# Designing an antibody against an Spx/MgsR family regulator

The target is an Spx/MgsR family RNA polymerase-binding regulatory protein from Sphingobacteriaceae.

Target sequence (residues unprefixed): MKAKIFGIPNCNSVKKARTWLKDNNIEEDFHDFKKMGIDREHLKKWTAEFGWESVLNRKGTTWRNLDQTVKDKVVDEDSAINLMLENTSAIKRPVVESKKGNTIGYDESIFETTYL

Starting antibody Fv (heavy chain H:, light chain L:, each numbered sequentially): VH: EVKLHQSGAELVNPGASVKISCKAPGYDDDDQRVEWVKQRPGHGLEWIGEIDLDDGKTNYNEKFKDKATFTADTSSNTAYMQLSSLTSDDSAVYYCAKIRDLYWGQGTTVTVSS VL: DIELTQSPSSMYASLGERVTITCKASQDVSNRLNWFQQKPGKSPKTLIYHADKLVDGVPSRFSGSGSGQDYSLIISSLEFEDMGIYYCLQDKKLPWTFGGGTKLELK

Predicted starting complex, target first:
Amino acid sequence: MKAKIFGIPNCNSVKKARTWLKDNNIEEDFHDFKKMGIDREHLKKWTAEFGWESVLNRKGTTWRNLDQTVKDKVVDEDSAINLMLENTSAIKRPVVESKKGNTIGYDESIFETTYL
Amino acid sequence: EVKLHQSGAELVNPGASVKISCKAPGYDDDDQRVEWVKQRPGHGLEWIGEIDLDDGKTNYNEKFKDKATFTADTSSNTAYMQLSSLTSDDSAVYYCAKIRDLYWGQGTTVTVSS
Amino acid sequence: DIELTQSPSSMYASLGERVTITCKASQDVSNRLNWFQQKPGKSPKTLIYHADKLVDGVPSRFSGSGSGQDYSLIISSLEFEDMGIYYCLQDKKLPWTFGGGTKLELK
Repeated sequence: MKAKIFGIPNCNSVKKARTWLKDNNIEEDFHDFKKMGIDREHLKKWTAEFGWESVLNRKGTTWRNLDQTVKDKVVDEDSAINLMLENTSAIKRPVVESKKGNTIGYDESIFETTYL
Repeated sequence: EVKLHQSGAELVNPGASVKISCKAPGYDDDDQRVEWVKQRPGHGLEWIGEIDLDDGKTNYNEKFKDKATFTADTSSNTAYMQLSSLTSDDSAVYYCAKIRDLYWGQGTTVTVSS
Repeated sequence: DIELTQSPSSMYASLGERVTITCKASQDVSNRLNWFQQKPGKSPKTLIYHADKLVDGVPSRFSGSGSGQDYSLIISSLEFEDMGIYYCLQDKKLPWTFGGGTKLELK
């Protein structure tokens, strides 16, 4: 099985996820949000599966530092996707994709249930 | 709470260089930018610039572009600022800060001997 | 560069007094205006961010107001521990710039 993992390599949650995949002999390709960005099709897929409110991190520094007028415009899937295209640091990370299923964020028990 | 920890005070000769470190423990934060700020005794605060610890991207205040050089070690979450060609005007307390996260380092005093 | 002008540059006030410190920007900063307190020999401490948002753990006697180019820090009832220097900072446009500071002394 091969997984695709999206995030920022220095983020602790991403490091934990990559270590778990390696320790369980799961080959992975890493997508670095800062170097490669993300396209609308990936965000549409993730927001359709998880809901835009779960994909958009509104508890972090990126969201807190946005102007209030920008934050007020985020009211649905389309507006959340537009914001995340311009602010990839606001995407909850890691996102992991595989044939066995997709996950958002790192949780060891969810990884075990999903990928083992 | 995350705390920024800076390297200790420096006493240096005119014309020399100094390198100040600023360690941010491995905190799972979606913003990894670190600001550098200068404060001379009896003077206000000046923003020197910033570095992103994730990708090393920098923004410099034009006033300091030829004075300060930022680097980062992403594996240790440590930002560095090198000050070159030191003069008495460079004697100051230098702060690192994560201003967007509302944290300041303890400051590093640089004294350029006369 | 956006210039921030703080007023007054220094002041004396009595315990329990309402204190107002102002910060005027040379152009609109769209509430990207922050307030810091610095006590002698200490690093700055953020009190207010984005004009009017109180940092967790800062006493509720502190508040911020304003919009556009004109901003204020307010201490509703001055306490002895509020002595120090107060700075504003705009984070709307690079380079970020600070006000000149306001030294607050108790009578």

All structures and binding changes here are computer predictions, not lab measurements.

## Round 1: H:Asp30Glu

H:Asp30, in CDR-H1, nestles against Gly60, Thr61 and Thr62, hydrogen-bonding to both threonine backbones and to Thr62's side chain. Does H:Asp30Glu affect binding?

Prediction: It seems to, and binding weakens. The variant has no reliable docked position. Glutamate keeps the charge, but its extra carbon probably pushes the carboxylate past its partners.

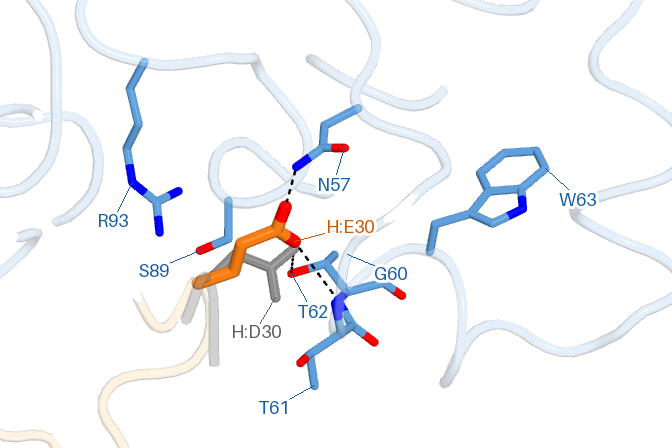
H:Asp30Glu near Gly60, Thr61 and Thr62, with the old side chain gray, the new one orange and target residues blue. Each close-up shows one of several predicted models, with close polar atoms joined by dashes; a bond that most other predictions lack is treated as absent in the text.

## Round 2: H:Val34Met and H:Leu102Ser

H:Val34, in CDR-H1, has no consistent target contact, while H:Leu102, in CDR-H3, just grazes Arg64. Is binding worse or better with H:Val34Met plus H:Leu102Ser?

Prediction: Better, and both mutations carry forward. H:Ser102 hydrogen-bonds to Arg64, while H:Met34 stays out of the interface. Elsewhere, H:Tyr27 meets Cys11, H:Asp28 stops resting against Asn12, and H:Asp101 loses its salt bridge to Arg64. The serine's bond may help, but the two mutations' effects can't be separated.

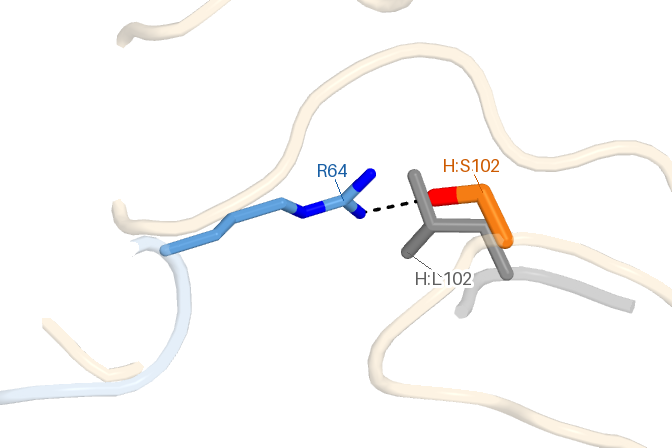
H:Leu102Ser beside Arg64.

## Round 3: L:Arg32Leu

L:Arg32, in CDR-L1, hydrogen-bonds to the backbone of Asn65 and forms a salt bridge with Asp67. Which label fits L:Arg32Leu: beneficial, detrimental or neutral?

Prediction: Strongly detrimental. No dependable complex emerges. Leucine has neither a charge nor a side-chain hydrogen-bond donor, so it likely leaves this polar patch without a partner.

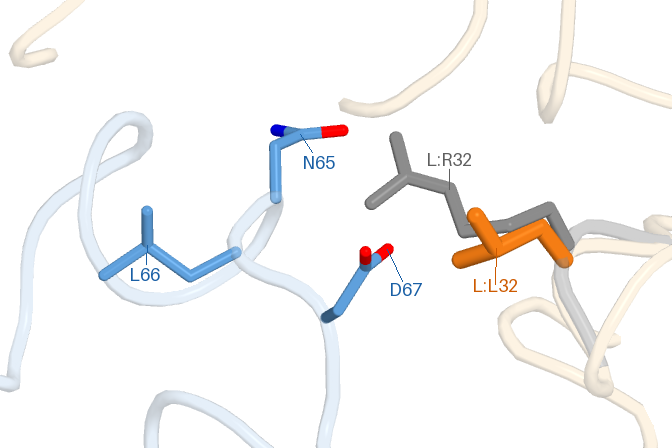
L:Arg32Leu overlaid on the earlier design's pose, near Asn65, Leu66 and Asp67.

## Round 4: H:Ser102Gly

In the best design so far, H:Ser102 hydrogen-bonds to Arg64. Is H:Ser102Gly likely to make the antibody stickier?

Prediction: No, likely much less sticky. The antibody's placement becomes uncertain. Glycine offers Arg64 no side chain, and its flexibility may also loosen CDR-H3.

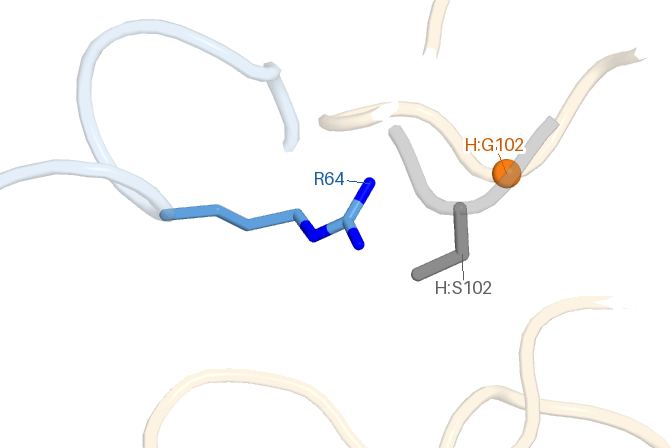
H:Ser102Gly beside Arg64.

## Round 5: H:Asp101Tyr

H:Asp101, in CDR-H3, lies against Thr61 and hydrogen-bonds to it. Does H:Asp101Tyr change how well the antibody binds?

Prediction: It appears to weaken binding. The tyrosine only brushes Thr61 and Arg64. In CDR-H1, H:Tyr27 loses contact with Asn10, Cys11 and Asn12, while H:Asp28 engages Ser13. The ring is probably too bulky to reproduce the close hydrogen bond to Thr61.

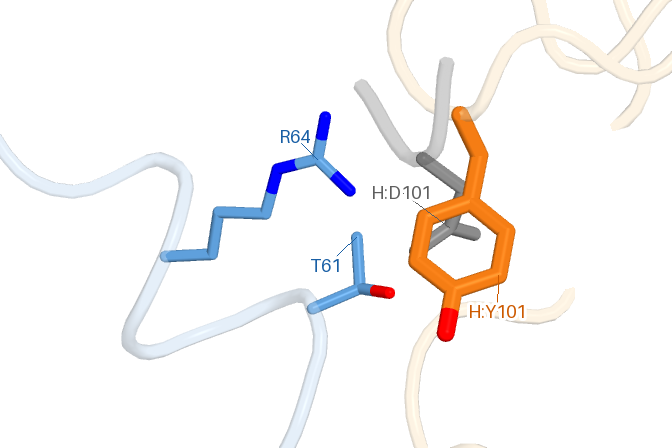
H:Asp101Tyr with Thr61 and Arg64.

## Round 6: H:Asp28Asn

H:Asp28, in CDR-H1, hydrogen-bonds to Asn12. Does binding get worse or better with H:Asp28Asn?

Prediction: Worse. The asparagine bonds to Thr61 instead. Asn12 sits near the start of a helix, where negative charge is often welcome, so a neutral amide may suit the spot less well.

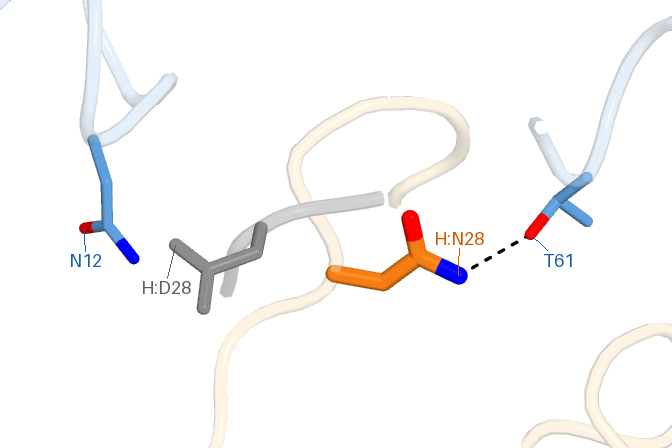
H:Asp28Asn with Asn12 and Thr61.

## Round 7: H:Asp101Asn

H:Asp101 still rests against Thr61 and hydrogen-bonds to it. Is H:Asp101Asn beneficial, detrimental or neutral?

Prediction: Beneficial, giving a new best design so far. Asparagine keeps the hydrogen bond, though it sits less snugly, and H:Tyr27 leaves Asn10 and Cys11. The contacts don't explain the gain. Taken with the tyrosine result, it suggests that this position wants a compact polar group but needs no charge.

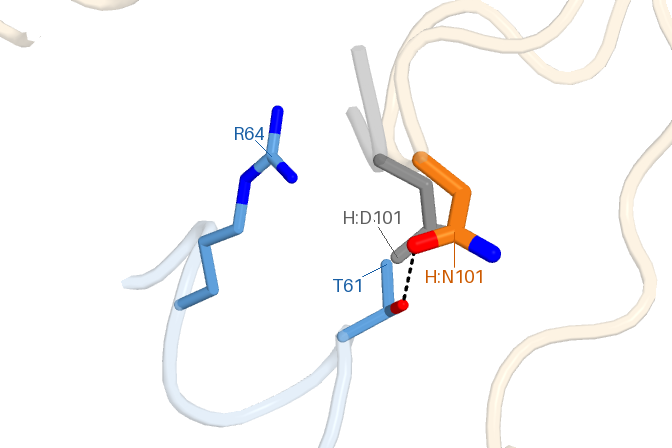
H:Asp101Asn with Thr61 and Arg64.

## Round 8: H:Asp52Tyr

H:Asp52, in CDR-H2, forms a salt bridge with Lys34 on a target helix. Should we expect a stickier antibody from H:Asp52Tyr?

Prediction: No, a far less sticky one. The variant doesn't settle into a credible binding position. Tyrosine removes the lysine's charge partner and adds bulk, and either could be responsible.

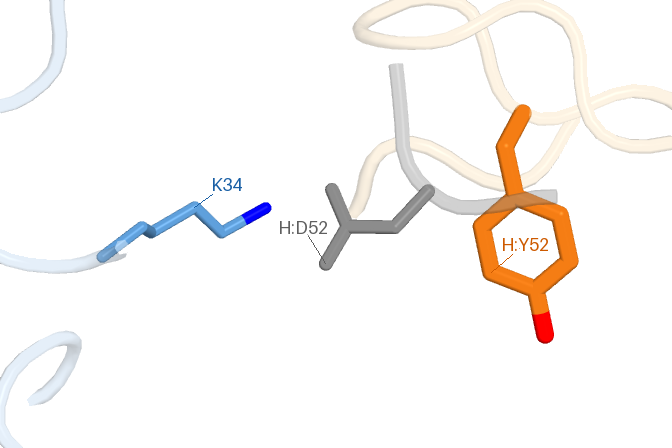
H:Asp52Tyr beside Lys34.

## Round 9: L:Val55Leu

L:Val55, in CDR-L2, makes only glancing contact with Arg64. Does L:Val55Leu have an effect on binding?

Prediction: It doesn't appear to, and valine stays. Leucine skims Arg64 just as lightly. The position seems too peripheral for a modest change in hydrophobic size to matter.

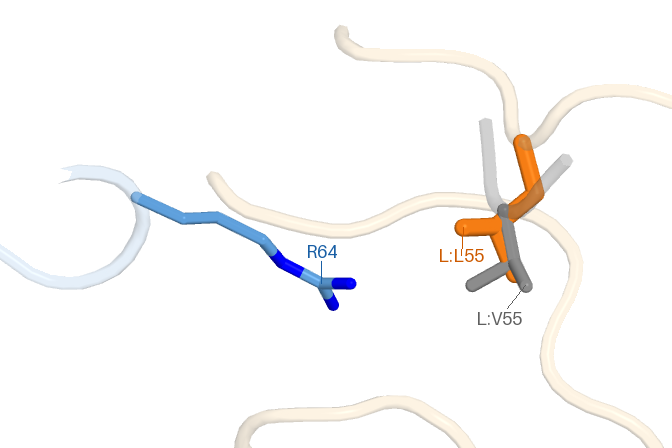
L:Val55Leu beside Arg64.

## Round 10: H:Gly26Phe and H:Asp28Asn

In CDR-H1, H:Gly26 hydrogen-bonds through its backbone to Asn12, and H:Asp28 now bonds to Ser13. Is binding worse or better with H:Gly26Phe and H:Asp28Asn together?

Prediction: Worse. H:Phe26 leans on Lys15, but the bond to Asn12 is gone. H:Asn28 bonds to Ser13's side chain and backbone, and H:Asn101 moves against Thr61. Since H:Asp28Asn was unfavorable alone, it may contribute here, and the phenylalanine's own effect is unknown.

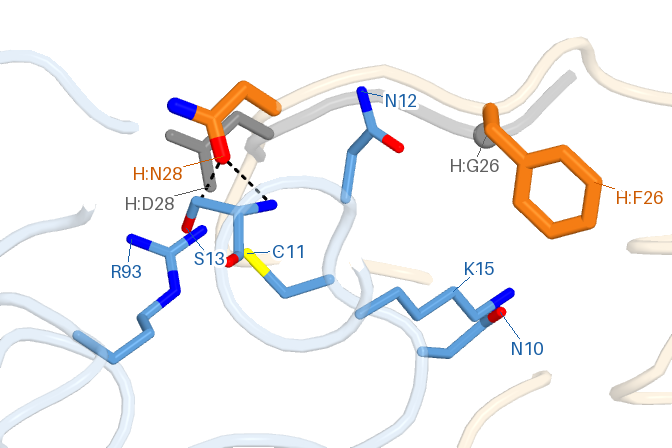
H:Gly26Phe and H:Asp28Asn near Asn12, Ser13 and Lys15.

## Round 11: H:Asp30Thr

H:Asp30 sits against Gly60, Thr62 and Ser89, with its hydrogen bonds to Thr61 and Thr62 intact. Would you call H:Asp30Thr beneficial, detrimental or neutral?

Prediction: Highly detrimental. No trustworthy binding arrangement is found. Threonine is small and polar, but one hydroxyl probably can't replace a carboxylate that accepts bonds from neighboring backbone groups. Together with glutamate, this suggests that both reach and chemistry matter.

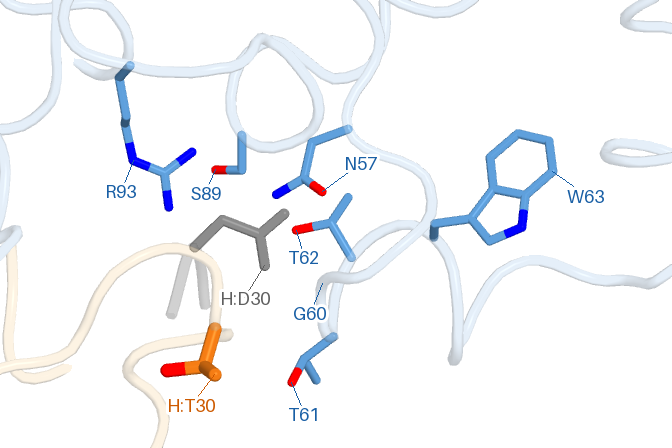
H:Asp30Thr near Gly60, Thr61, Thr62 and Ser89.

## Round 12: L:Tyr49Leu

L:Tyr49, a framework residue, lies against Arg64. Will L:Tyr49Leu make the antibody stickier?

Prediction: No, likely less sticky. Leucine makes no lasting target contact, and H:Ser102 loses its bond to Arg64. New contacts from H:Gln32 and H:Asp54 to Asn10, and from H:Arg100 to Thr61, apparently don't compensate. An aromatic ring likely supports arginine's flat, charged end better than leucine can.

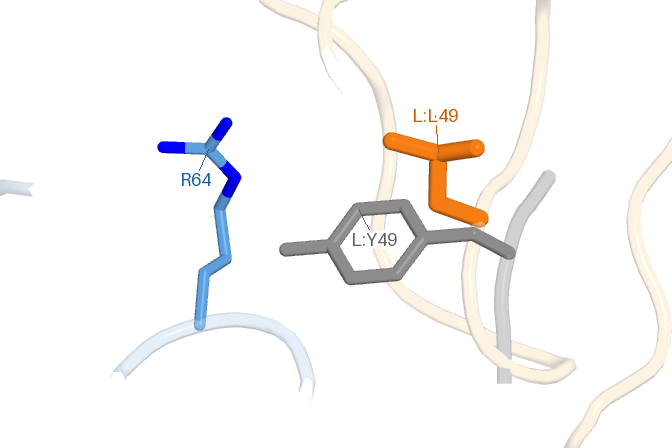
L:Tyr49Leu beside Arg64.

## Round 13: H:Ser102Phe

H:Ser102 hydrogen-bonds to Arg64 in the best design so far. Does H:Ser102Phe affect binding?

Prediction: It seems to, and binding improves, so the mutation is kept. Phenylalanine rests against Arg64, and H:Asn101 draws closer to Thr61. A cation–π attraction could account for the gain. This position appears to reward a side chain that engages the arginine: serine and phenylalanine do, leucine hardly did, and glycine can't.

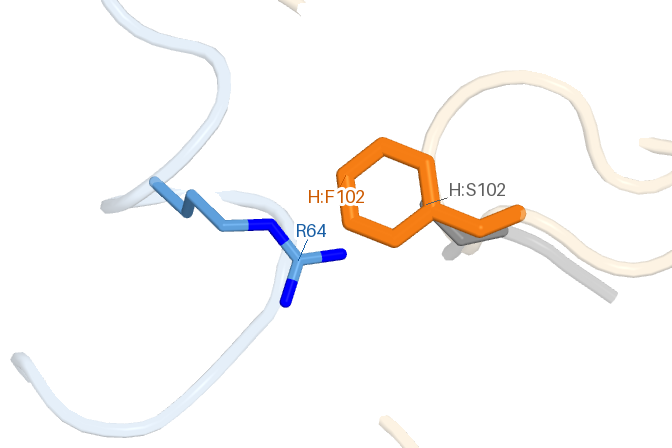
H:Ser102Phe beside Arg64.

## Round 14: H:Asp30Tyr and L:Arg32Val

H:Asp30 touches Gly60 and hydrogen-bonds to Thr61 and Thr62. L:Arg32 bonds to Asn65's backbone and side chain and pairs with Asp67. Do H:Asp30Tyr and L:Arg32Val leave binding worse or better?

Prediction: Much worse. The complex can't be modelled with confidence. Tyrosine is probably too large for the aspartate's niche, and valine can't form a salt bridge. Other substitutions at each position were harmful alone, but these two can't be judged separately.

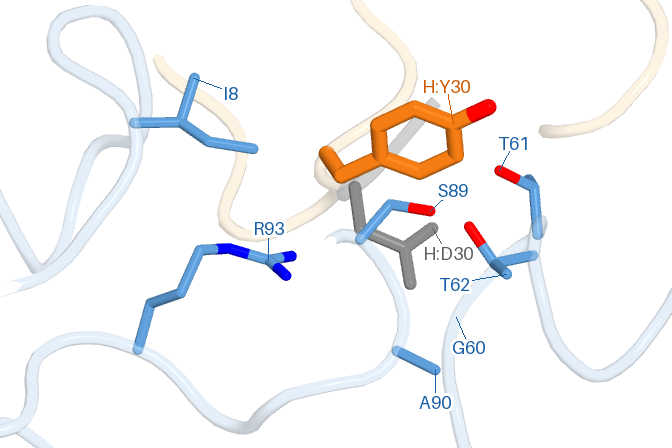
H:Asp30Tyr near Gly60, Thr61 and Thr62.

## Round 15: H:Asp54Lys

H:Asp54, in CDR-H2, sits against Ile8 and Lys34. Is H:Asp54Lys best labelled beneficial, detrimental or neutral?

Prediction: Severely detrimental, so aspartate stays. The lysine touches the same residues, while H:Asp29 loses its close contact and backbone hydrogen bond with Thr61. A positive charge beside Lys34 likely causes repulsion, so similar contacts can hide very different chemistry.

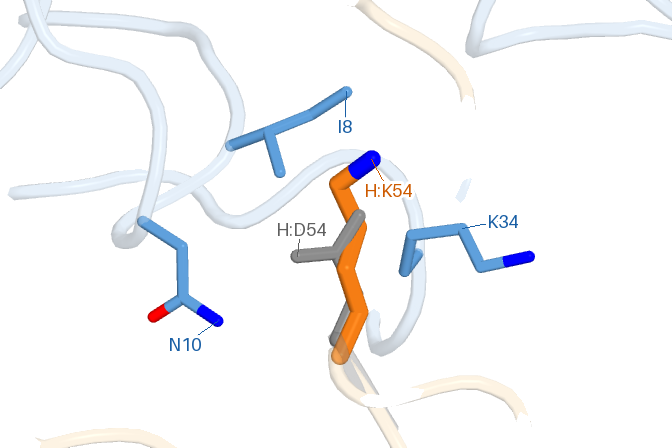
H:Asp54Lys with Ile8, Asn10 and Lys34.

## The final design

The best design overall comes from round 13. It differs from the start by H:Val34Met, H:Asp101Asn and H:Leu102Phe. Its predicted binding is far better, with moderate confidence in the modelled interface.

Final sequence: VH: EVKLHQSGAELVNPGASVKISCKAPGYDDDDQRMEWVKQRPGHGLEWIGEIDLDDGKTNYNEKFKDKATFTADTSSNTAYMQLSSLTSDDSAVYYCAKIRNFYWGQGTTVTVSS VL: DIELTQSPSSMYASLGERVTITCKASQDVSNRLNWFQQKPGKSPKTLIYHADKLVDGVPSRFSGSGSGQDYSLIISSLEFEDMGIYYCLQDKKLPWTFGGGTKLELK

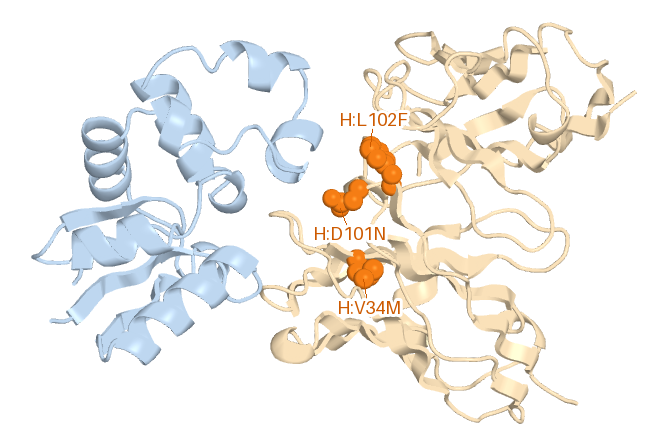
The final complex, with the target pale blue, the antibody pale orange and side chains that differ from the start as orange spheres.

## What this target wants

Along Gly60 to Thr62, the predictions favor short hydrogen-bonding side chains. H:Asp30 looks central, since no replacement tried was tolerated, and neutral asparagine does best at H:101. H:Asp29 and H:Asp31 also meet Thr61, though neither was varied.

Around Arg64, they favor aromatic rings, H:Phe102 and L:Tyr49, while L:55 accepts valine or leucine. H:Arg100 and L:His50 contact neighboring Asn65 but remain untested.

Elsewhere, they favor complementary charge: H:Asp52 and H:Asp54 by Lys34, and L:Arg32 reaching Asn65 and Asp67. Near Asn12 and Ser13, H:28 does better as aspartate than as asparagine.

The predictions argue against changing H:Asp30, placing tyrosine at H:52 or H:101, putting positive charge beside Lys34, using glycine at H:102, and trading L:Arg32 or L:Tyr49 for an aliphatic side chain.